Mutating a nanobody against a halobacterial ABM domain protein

The target was an ABM domain-containing protein from Halobacteria, possibly a single domain of the full protein.

Target sequence: MIVIHSEVPISDESKPEASKILKDMALKSREEPGVIDYRVTFDIETPVTARIIEQYDDWDAVKSHESSSHLESFQQAIEPHMSAEPTLYQYEVTEKIEAEGP

Starting nanobody, numbered sequentially along the chain: QVKLEESGGGSVQTGGSLRLTCAASGRTYSIGAMGWFRQAPGKEREFVSGIGKDGSDTGYADSVKGRFTISRDNAKNTVDLQMNSLKPEDTAIYYCAALMSKSVSSREEIYIYWGQGTQVTVSS

Computed backbone of the complex, before any changes:
Amino acid sequence: MIVIHSEVPISDESKPEASKILKDMALKSREEPGVIDYRVTFDIETPVTARIIEQYDDWDAVKSHESSSHLESFQQAIEPHMSAEPTLYQYEVTEKIEAEGP
Amino acid sequence: QVKLEESGGGSVQTGGSLRLTCAASGRTYSIGAMGWFRQAPGKEREFVSGIGKDGSDTGYADSVKGRFTISRDNAKNTVDLQMNSLKPEDTAIYYCAALMSKSVSSREEIYIYWGQGTQVTVSS
Repeated sequence: MIVIHSEVPISDESKPEASKILKDMALKSREEPGVIDYRVTFDIETPVTARIIEQYDDWDAVKSHESSSHLESFQQAIEPHMSAEPTLYQYEVTEKIEAEGP
Repeated sequence: QVKLEESGGGSVQTGGSLRLTCAASGRTYSIGAMGWFRQAPGKEREFVSGIGKDGSDTGYADSVKGRFTISRDNAKNTVDLQMNSLKPEDTAIYYCAALMSKSVSSREEIYIYWGQGTQVTVSS
């Protein structure tokens, strides 16, 4: 399993439009066969930072996502609304365990 | 999208030198480490050399150590492979590849971006 965490700085005036673009990207990405989950949130402490959490079955699923037409459309649409280059973190996960809550 | 384009391939005699260049374009901020793989006819593709995002982390396959030198220019978004003392066994298609991690890896499966390849032929 692969997890990607992106930090995407959004310009303050662009947040409403960026939110629509990011929501559409998440919906389309979750339709991909090898995508386990794709979620976008805004950071509470830096509320113009979007955080994208992506979960994939394997590296082939990541490669398929990176070549998708909806990713290309998203990159073109979101670029004017970003205030800086994103930061990406990548995790190769041996096991995902759903722990019991309190 | 990320696009990787190789150049500098060709034919040389044993003991000769070639310099391969890989140029990255498009969404280059998602590129971490970059490297070279090669595939000889009838063989599996193998790691040749890699270089980390900041240029200080380098790796080489044992078969090319001391003969090949990898370098990176982040201002130009290029990676070069200087190949010296070439041998017939270096004959292969050479592929530029990149991964998201900043650190070098010889694991082919984690490389997300690939070039089309350039032919290197070393004659006796």

The structures here were computed rather than measured, so every effect on binding is a prediction too.

The first variant, with S101->Y, S105->P and I112->A in the nanobody's CDR3, was probably a far weaker binder than the starting design. Originally, I112 had packed against W59, V62, K63 and E66 on a target helix, while S101 only grazed the target's Q90 and S105 made no lasting contact. The variant could not be placed reliably on the target. Trimming isoleucine to alanine may have removed important packing, but a bulky tyrosine or a rigid proline could also have disturbed the loop.

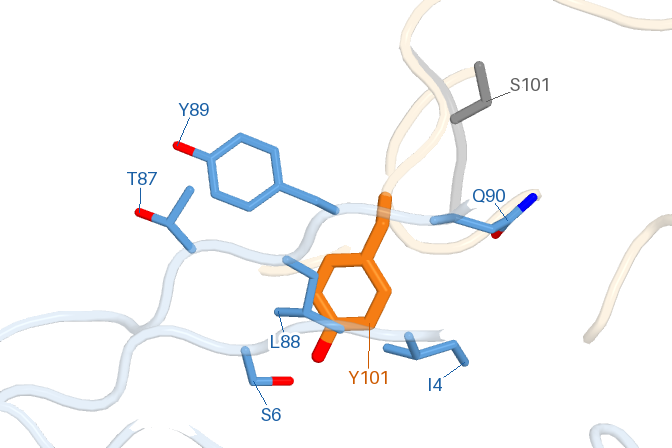
S101->Y laid onto the starting design's pose near target L88, Y89 and Q90, with the old side chain gray, the new one orange and target residues blue. Here and below, any dashes link polar atoms that lie close in one sampled model; the text follows the consensus of the predictions, so the two can differ.

Next, CDR3 received I110->M, Y111->Q and I112->L, and the predicted result was severely impaired binding. I110 had rested against the target's W59, Y111 had brushed its K63, and I112 had lain on the same helix. Again, no convincing bound arrangement emerged. Positions 110 and 112 both stayed hydrophobic, so greasiness there was evidently not enough, although the loss could not be assigned to any one mutation. The starting design remained the current lead.

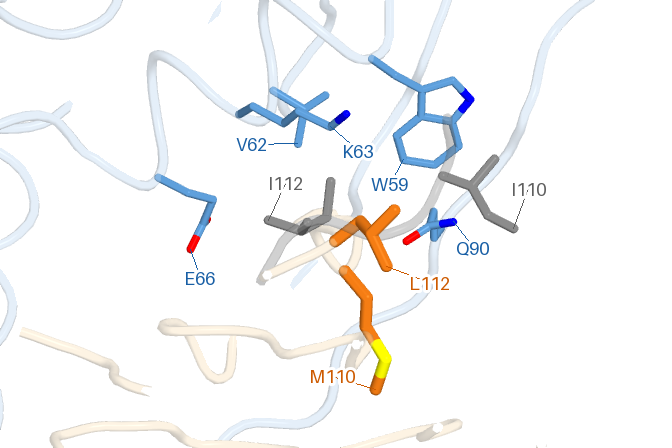
I112->L and I110->M laid onto the starting design's pose beside target W59, V62, K63 and E66.

Introducing R27->Y in CDR1 was predicted to raise binding. The arginine had formed a salt bridge with the target's E66 and packed against its Q75. Tyrosine gave up the salt bridge and kept the packing. Exposed salt bridges often contribute little because water competes for both charges, and a flat, rigid ring may have suited the surface of Q75 better than a flexible arginine. This variant became the current lead.

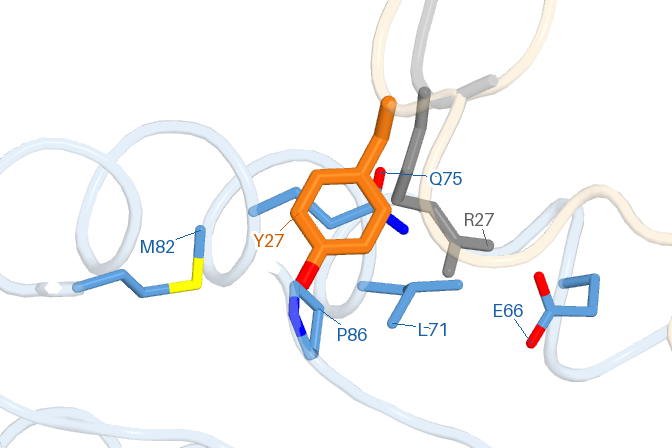
R27->Y with target E66, L71, Q75, M82 and P86.

With Y27->F in CDR1 and M100->Q and I112->L in CDR3, affinity probably sank far below that of the current lead. In the lead, Y27 lay against the target's Q75, M100 against its I4 and E66, and I112 against the helix around V62. The variant had no dependable position on the target, leaving no new contacts to explain which change mattered.

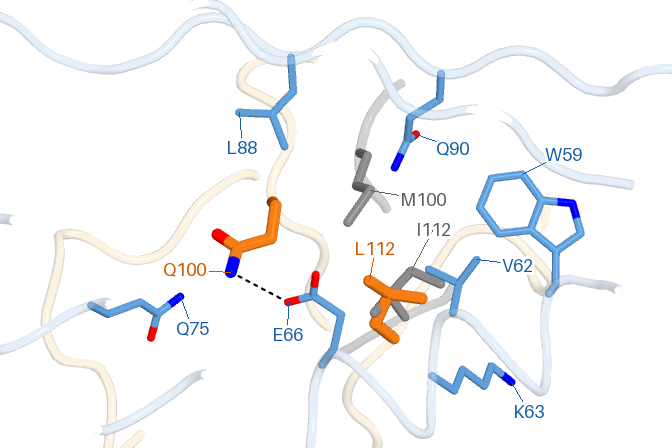
I112->L and M100->Q with target W59, V62, K63, E66 and Q90.

The S30->N variant was probably about as good a binder as the current lead. This CDR1 serine had only skimmed the target's E66 and L88. The longer asparagine hydrogen-bonded to E66, and the nanobody's Y29 gained a hydrogen bond to the target's E79. These bonds may simply have replaced similar ones to water, and the mutation was not kept.

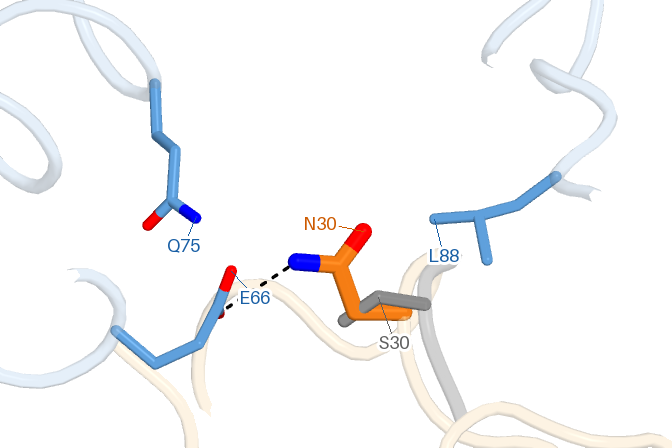
S30->N with target E66, Q75 and L88.

Changing CDR3 by S101->A had no net effect on predicted binding. Both serine and alanine made only glancing contact with the target's Q90, suggesting that the hydroxyl contributed little here. The current lead kept its serine.

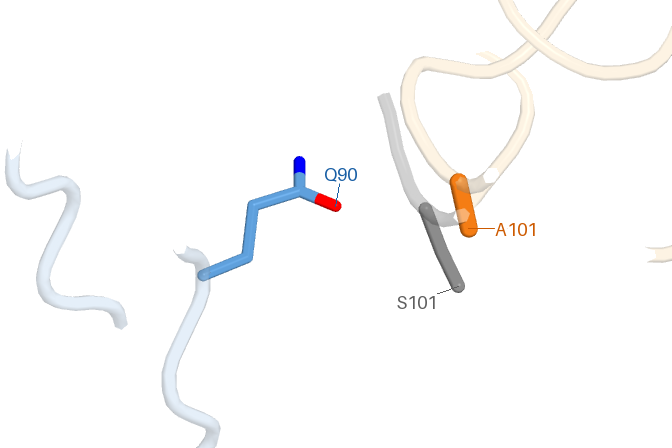
S101->A beside target Q90.

Introducing Y27->F, M100->Q and I110->V together was expected to lower binding sharply. The original residues had packed against the target's Q75, its I4 and E66, and its W59, respectively, and the variant found no credible way to sit on the target. It shared Y27->F and M100->Q with the previous triple mutant, which cast suspicion on that pair without separating them.

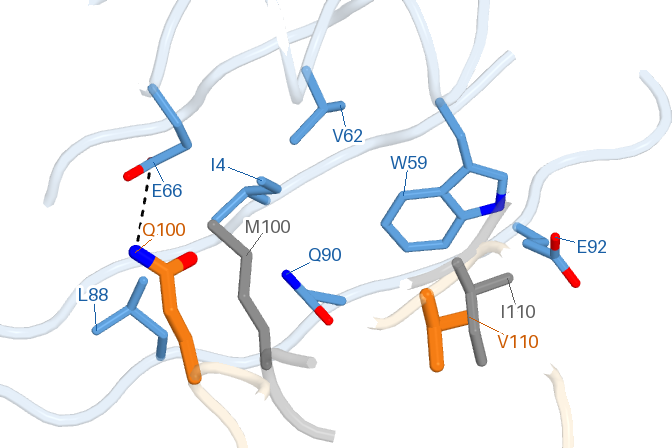
M100->Q and I110->V with target I4, W59, E66, L88 and Q90.

The affinity of the Y111->F variant probably stayed level with the current lead. Either ring sat at the fringe of the interface, just brushing the target's K63, so this CDR3 hydroxyl seemed dispensable. The mutation was not carried forward.

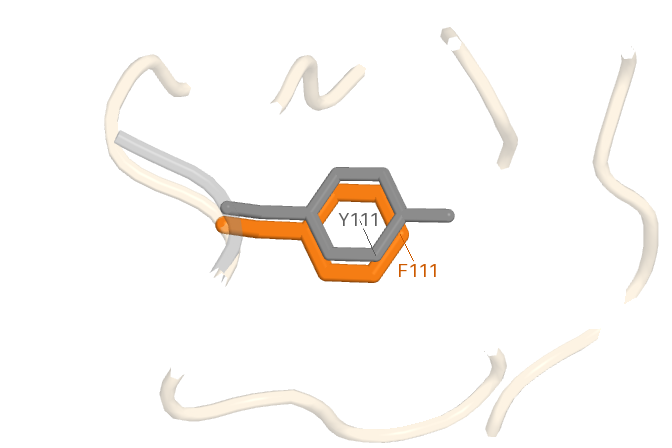
Y111->F, with no target residue close enough to be drawn.

The S101->T variant was probably an equally good binder. Threonine, with its extra methyl group, packed against the target's Q90, which serine had hardly reached, but the neighboring M100 lost its packing on the target's E66. The gain and loss may have canceled, and the current lead was unchanged.

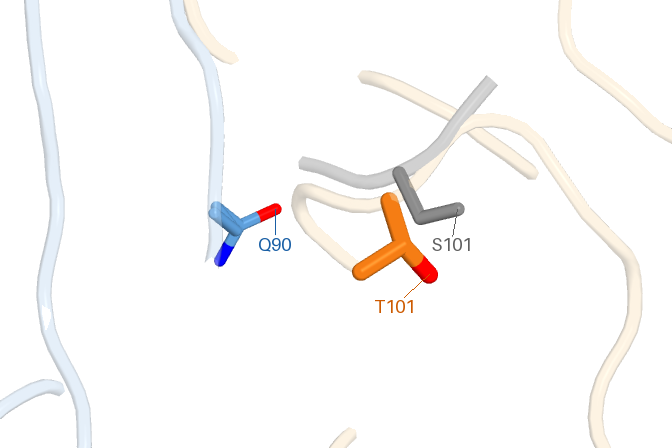
S101->T beside target Q90.

The next variant combined Y29->R in CDR1 with M100->Q and I112->L in CDR3, and predicted binding was enhanced. Y29 had packed on the target's M82, E85 and P86. Arginine still packed on E85 and P86, and added salt bridges to E79 and E85, a natural match for this acidic patch. Q100 traded methionine's packing on the target's I4 and E66 for hydrogen bonds to E66 and Q90, while L112 covered the same helix residues as isoleucine. Elsewhere, backbone hydrogen bonds were lost between the nanobody's Q1 and the target's Q75, and between the nanobody's E109 and the target's K63.

All three mutations entered the current lead, though none could take the credit alone. M100->Q and I112->L had fared very badly alongside Y27->F, so their effect apparently depended on what CDR1 carried.

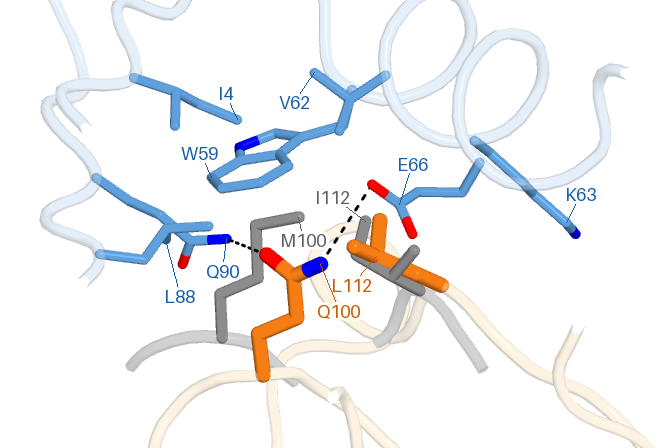
I112->L and M100->Q with target I4, W59, V62, K63, E66 and Q90.

Introducing L112->E was predicted to lower binding drastically. Leucine had packed against the target's W59, V62, K63 and E66, and with glutamate no trustworthy complex was obtained. A negative charge would likely be costly against the nonpolar W59 and V62 and beside the acidic E66, even with K63 nearby. Leucine stayed.

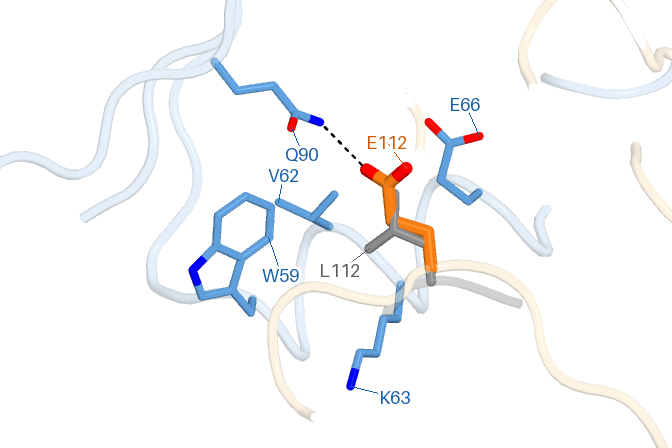
L112->E with target W59, V62, K63 and E66.

With A33->G in CDR1, affinity probably remained about that of the current lead. Neither residue made sustained contact with the target, and any added backbone flexibility seemed to matter little. Alanine was retained.

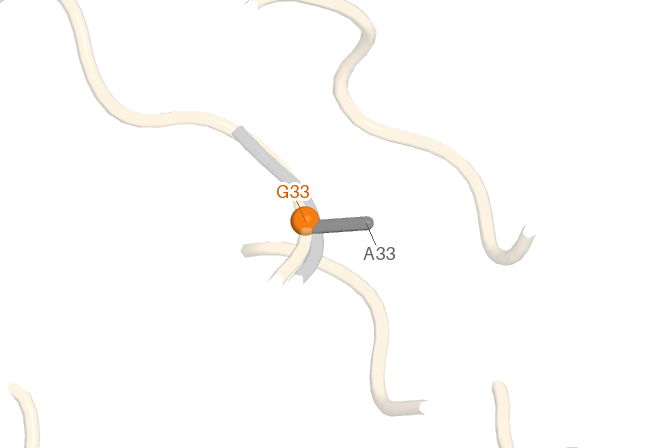
A33->G, with no target residue near enough to appear.

The Y27->F variant was probably a weaker binder than the current lead. Both rings packed against the target's Q75, so the contacts did not explain the drop. The mutation removed only a hydroxyl, which might have suited the polar surroundings or helped shape CDR1. Tyrosine stayed in place.

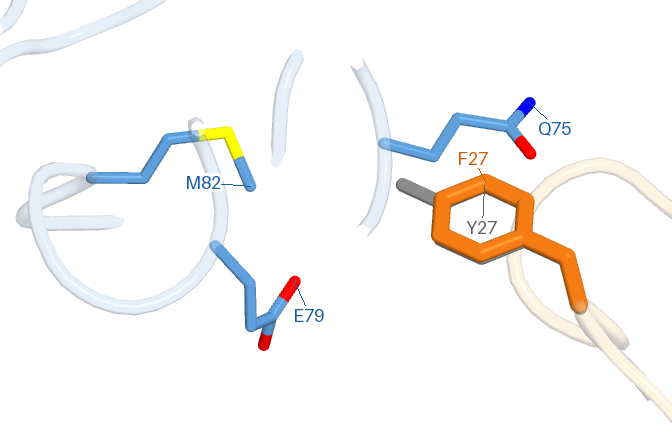
Y27->F with target Q75, E79 and M82.

Changing the nanobody by L112->Y brought a large predicted impairment. Where leucine had fitted against the target's W59, V62, K63 and E66, tyrosine left the complex without a well-defined arrangement. The ring was plausibly too large or too flat for a site that accommodated branched aliphatic side chains, and it was not kept.

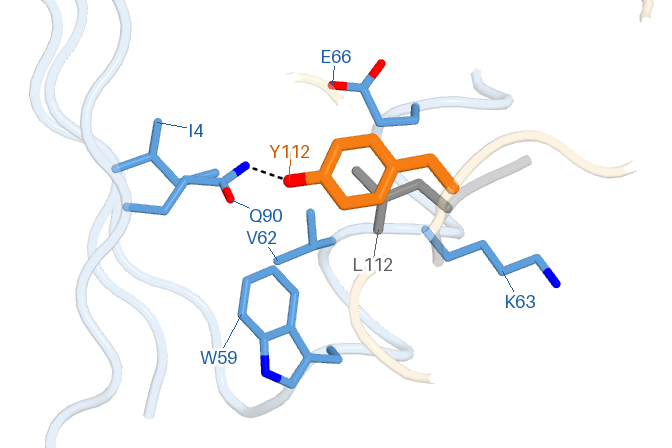
L112->Y with target I4, W59, V62, K63 and E66.

Introducing Q100->S was expected to lower binding. Glutamine had hydrogen-bonded to both E66 on the target's helix and Q90 on its strand. Serine kept only the bond to Q90, and the nanobody's L112 also lost its packing on the target's K63. Serine was probably too short to span the gap, and the current lead kept glutamine.

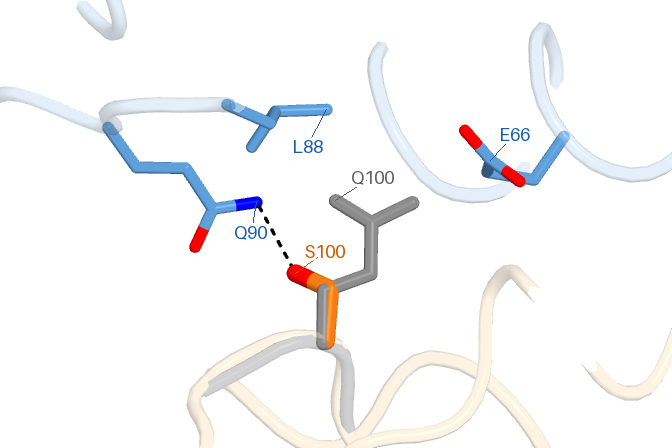
Q100->S with target E66, L88 and Q90.

The affinity of the L112->S variant probably fell far below the current lead. Serine only grazed the target's V62, K63 and E66 and no longer reached W59, all of which leucine had packed against. Together with the glutamate and tyrosine results, this suggested that position 112 needed a nonpolar side chain of about leucine's size. The lead did not change.

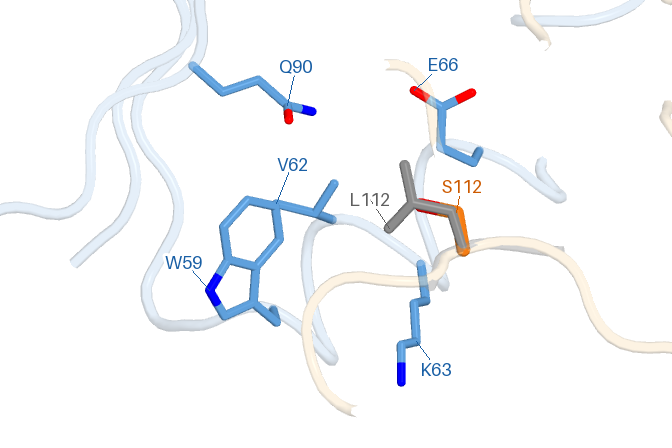
L112->S with target W59, V62, K63 and E66.

Tried on the current lead, S101->A probably gave the stronger binder. Serine had no steady target contact in this background, and alanine touched the target's Q90 only lightly, too little to explain the gain. The same mutation had made no difference earlier, so the benefit may have depended on the intervening changes, such as the neighboring Q100. Alanine was carried forward.

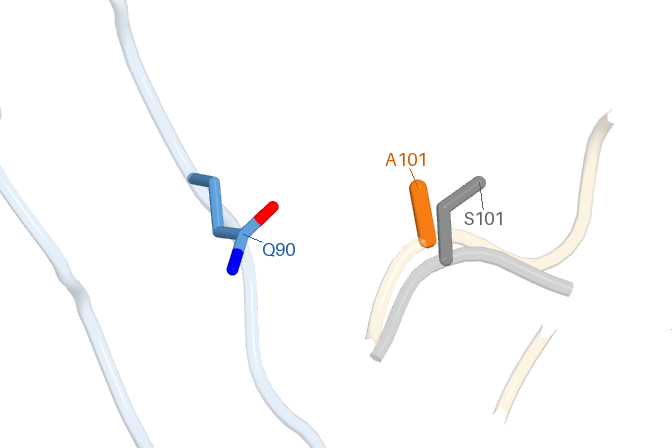
S101->A near target Q90.

Y27->F was then applied to this new lead, and predicted binding was impaired. As before, phenylalanine preserved the packing on the target's Q75. The repeated drop supported a role for the tyrosine hydroxyl, though no contact revealed what it was, and Y27 stayed.

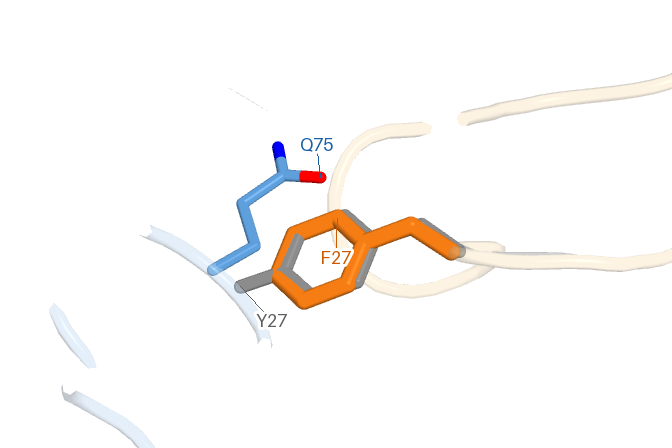
Y27->F beside target Q75.

Introducing Y27->F and R29->M in CDR1 with I110->V in CDR3 was predicted to lower binding. F27 still packed on the target's Q75, and V110 on its W59. Methionine at 29 packed on the target's M82 and P86 but lost arginine's salt bridges to E79 and E85. That loss may have hurt, but Y27->F alone had already been unfavorable, so the separate costs were unknown. The variant was not kept.

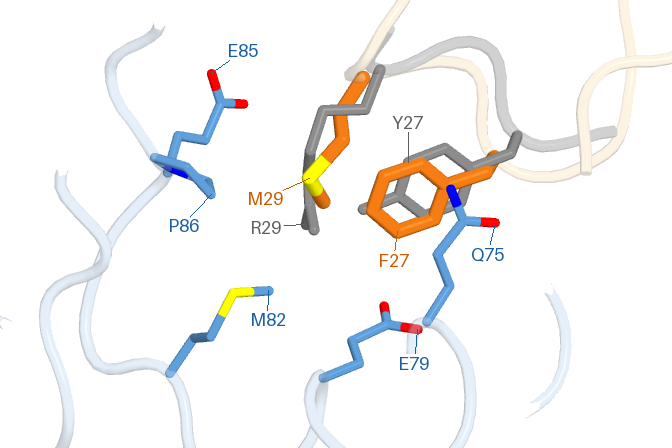
R29->M and Y27->F with target Q75, E79, M82, E85 and P86.

The best design overall carried R27->Y, Y29->R, M100->Q, S101->A and I112->L. It was predicted to bind far better than the starting nanobody, with moderate confidence in its modeled interface.

Final sequence: QVKLEESGGGSVQTGGSLRLTCAASGYTRSIGAMGWFRQAPGKEREFVSGIGKDGSDTGYADSVKGRFTISRDNAKNTVDLQMNSLKPEDTAIYYCAALQAKSVSSREEIYLYWGQGTQVTVSS

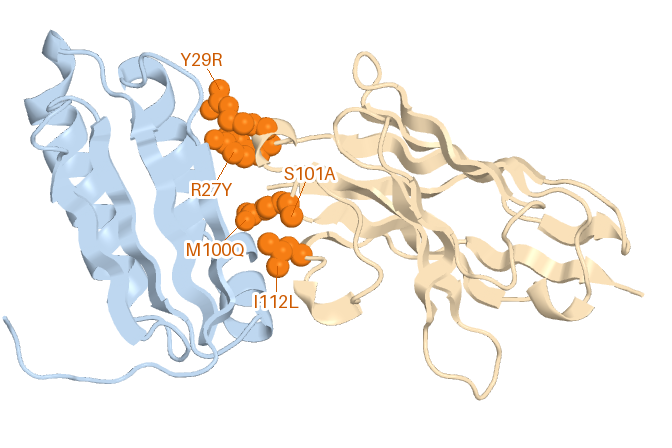
The final complex, with the target pale blue, the nanobody pale orange and the side chains that differ from the start as orange spheres.

On this target, the predictions favor a nanobody whose CDR3 covers the helix from W59 to E66. That calls for a medium-sized, branched hydrophobic residue at 112, leucine in the final design, against the target's V62, K63 and E66. Beside it, the nanobody's E109 and I110 packed on W59, and Y113 hydrogen-bonded to E66. At 100, the predictions favor a polar side chain long enough to link the target's E66 and Q90, followed by a small residue at 101, preferably alanine.

In CDR1, they favor tyrosine at 27 against the target's Q75. The best combination also had arginine at 29 facing the target's E79 and E85, though its contribution was never isolated. The nanobody's R107 paired with the target's E92, and its Q1 met the target's S67 and E72, but neither was mutated. The modeled outcomes argue against glutamate, serine or tyrosine at 112, serine at 100 and phenylalanine at 27, and they showed little to gain from the conservative changes tried at 30, 33 and 111.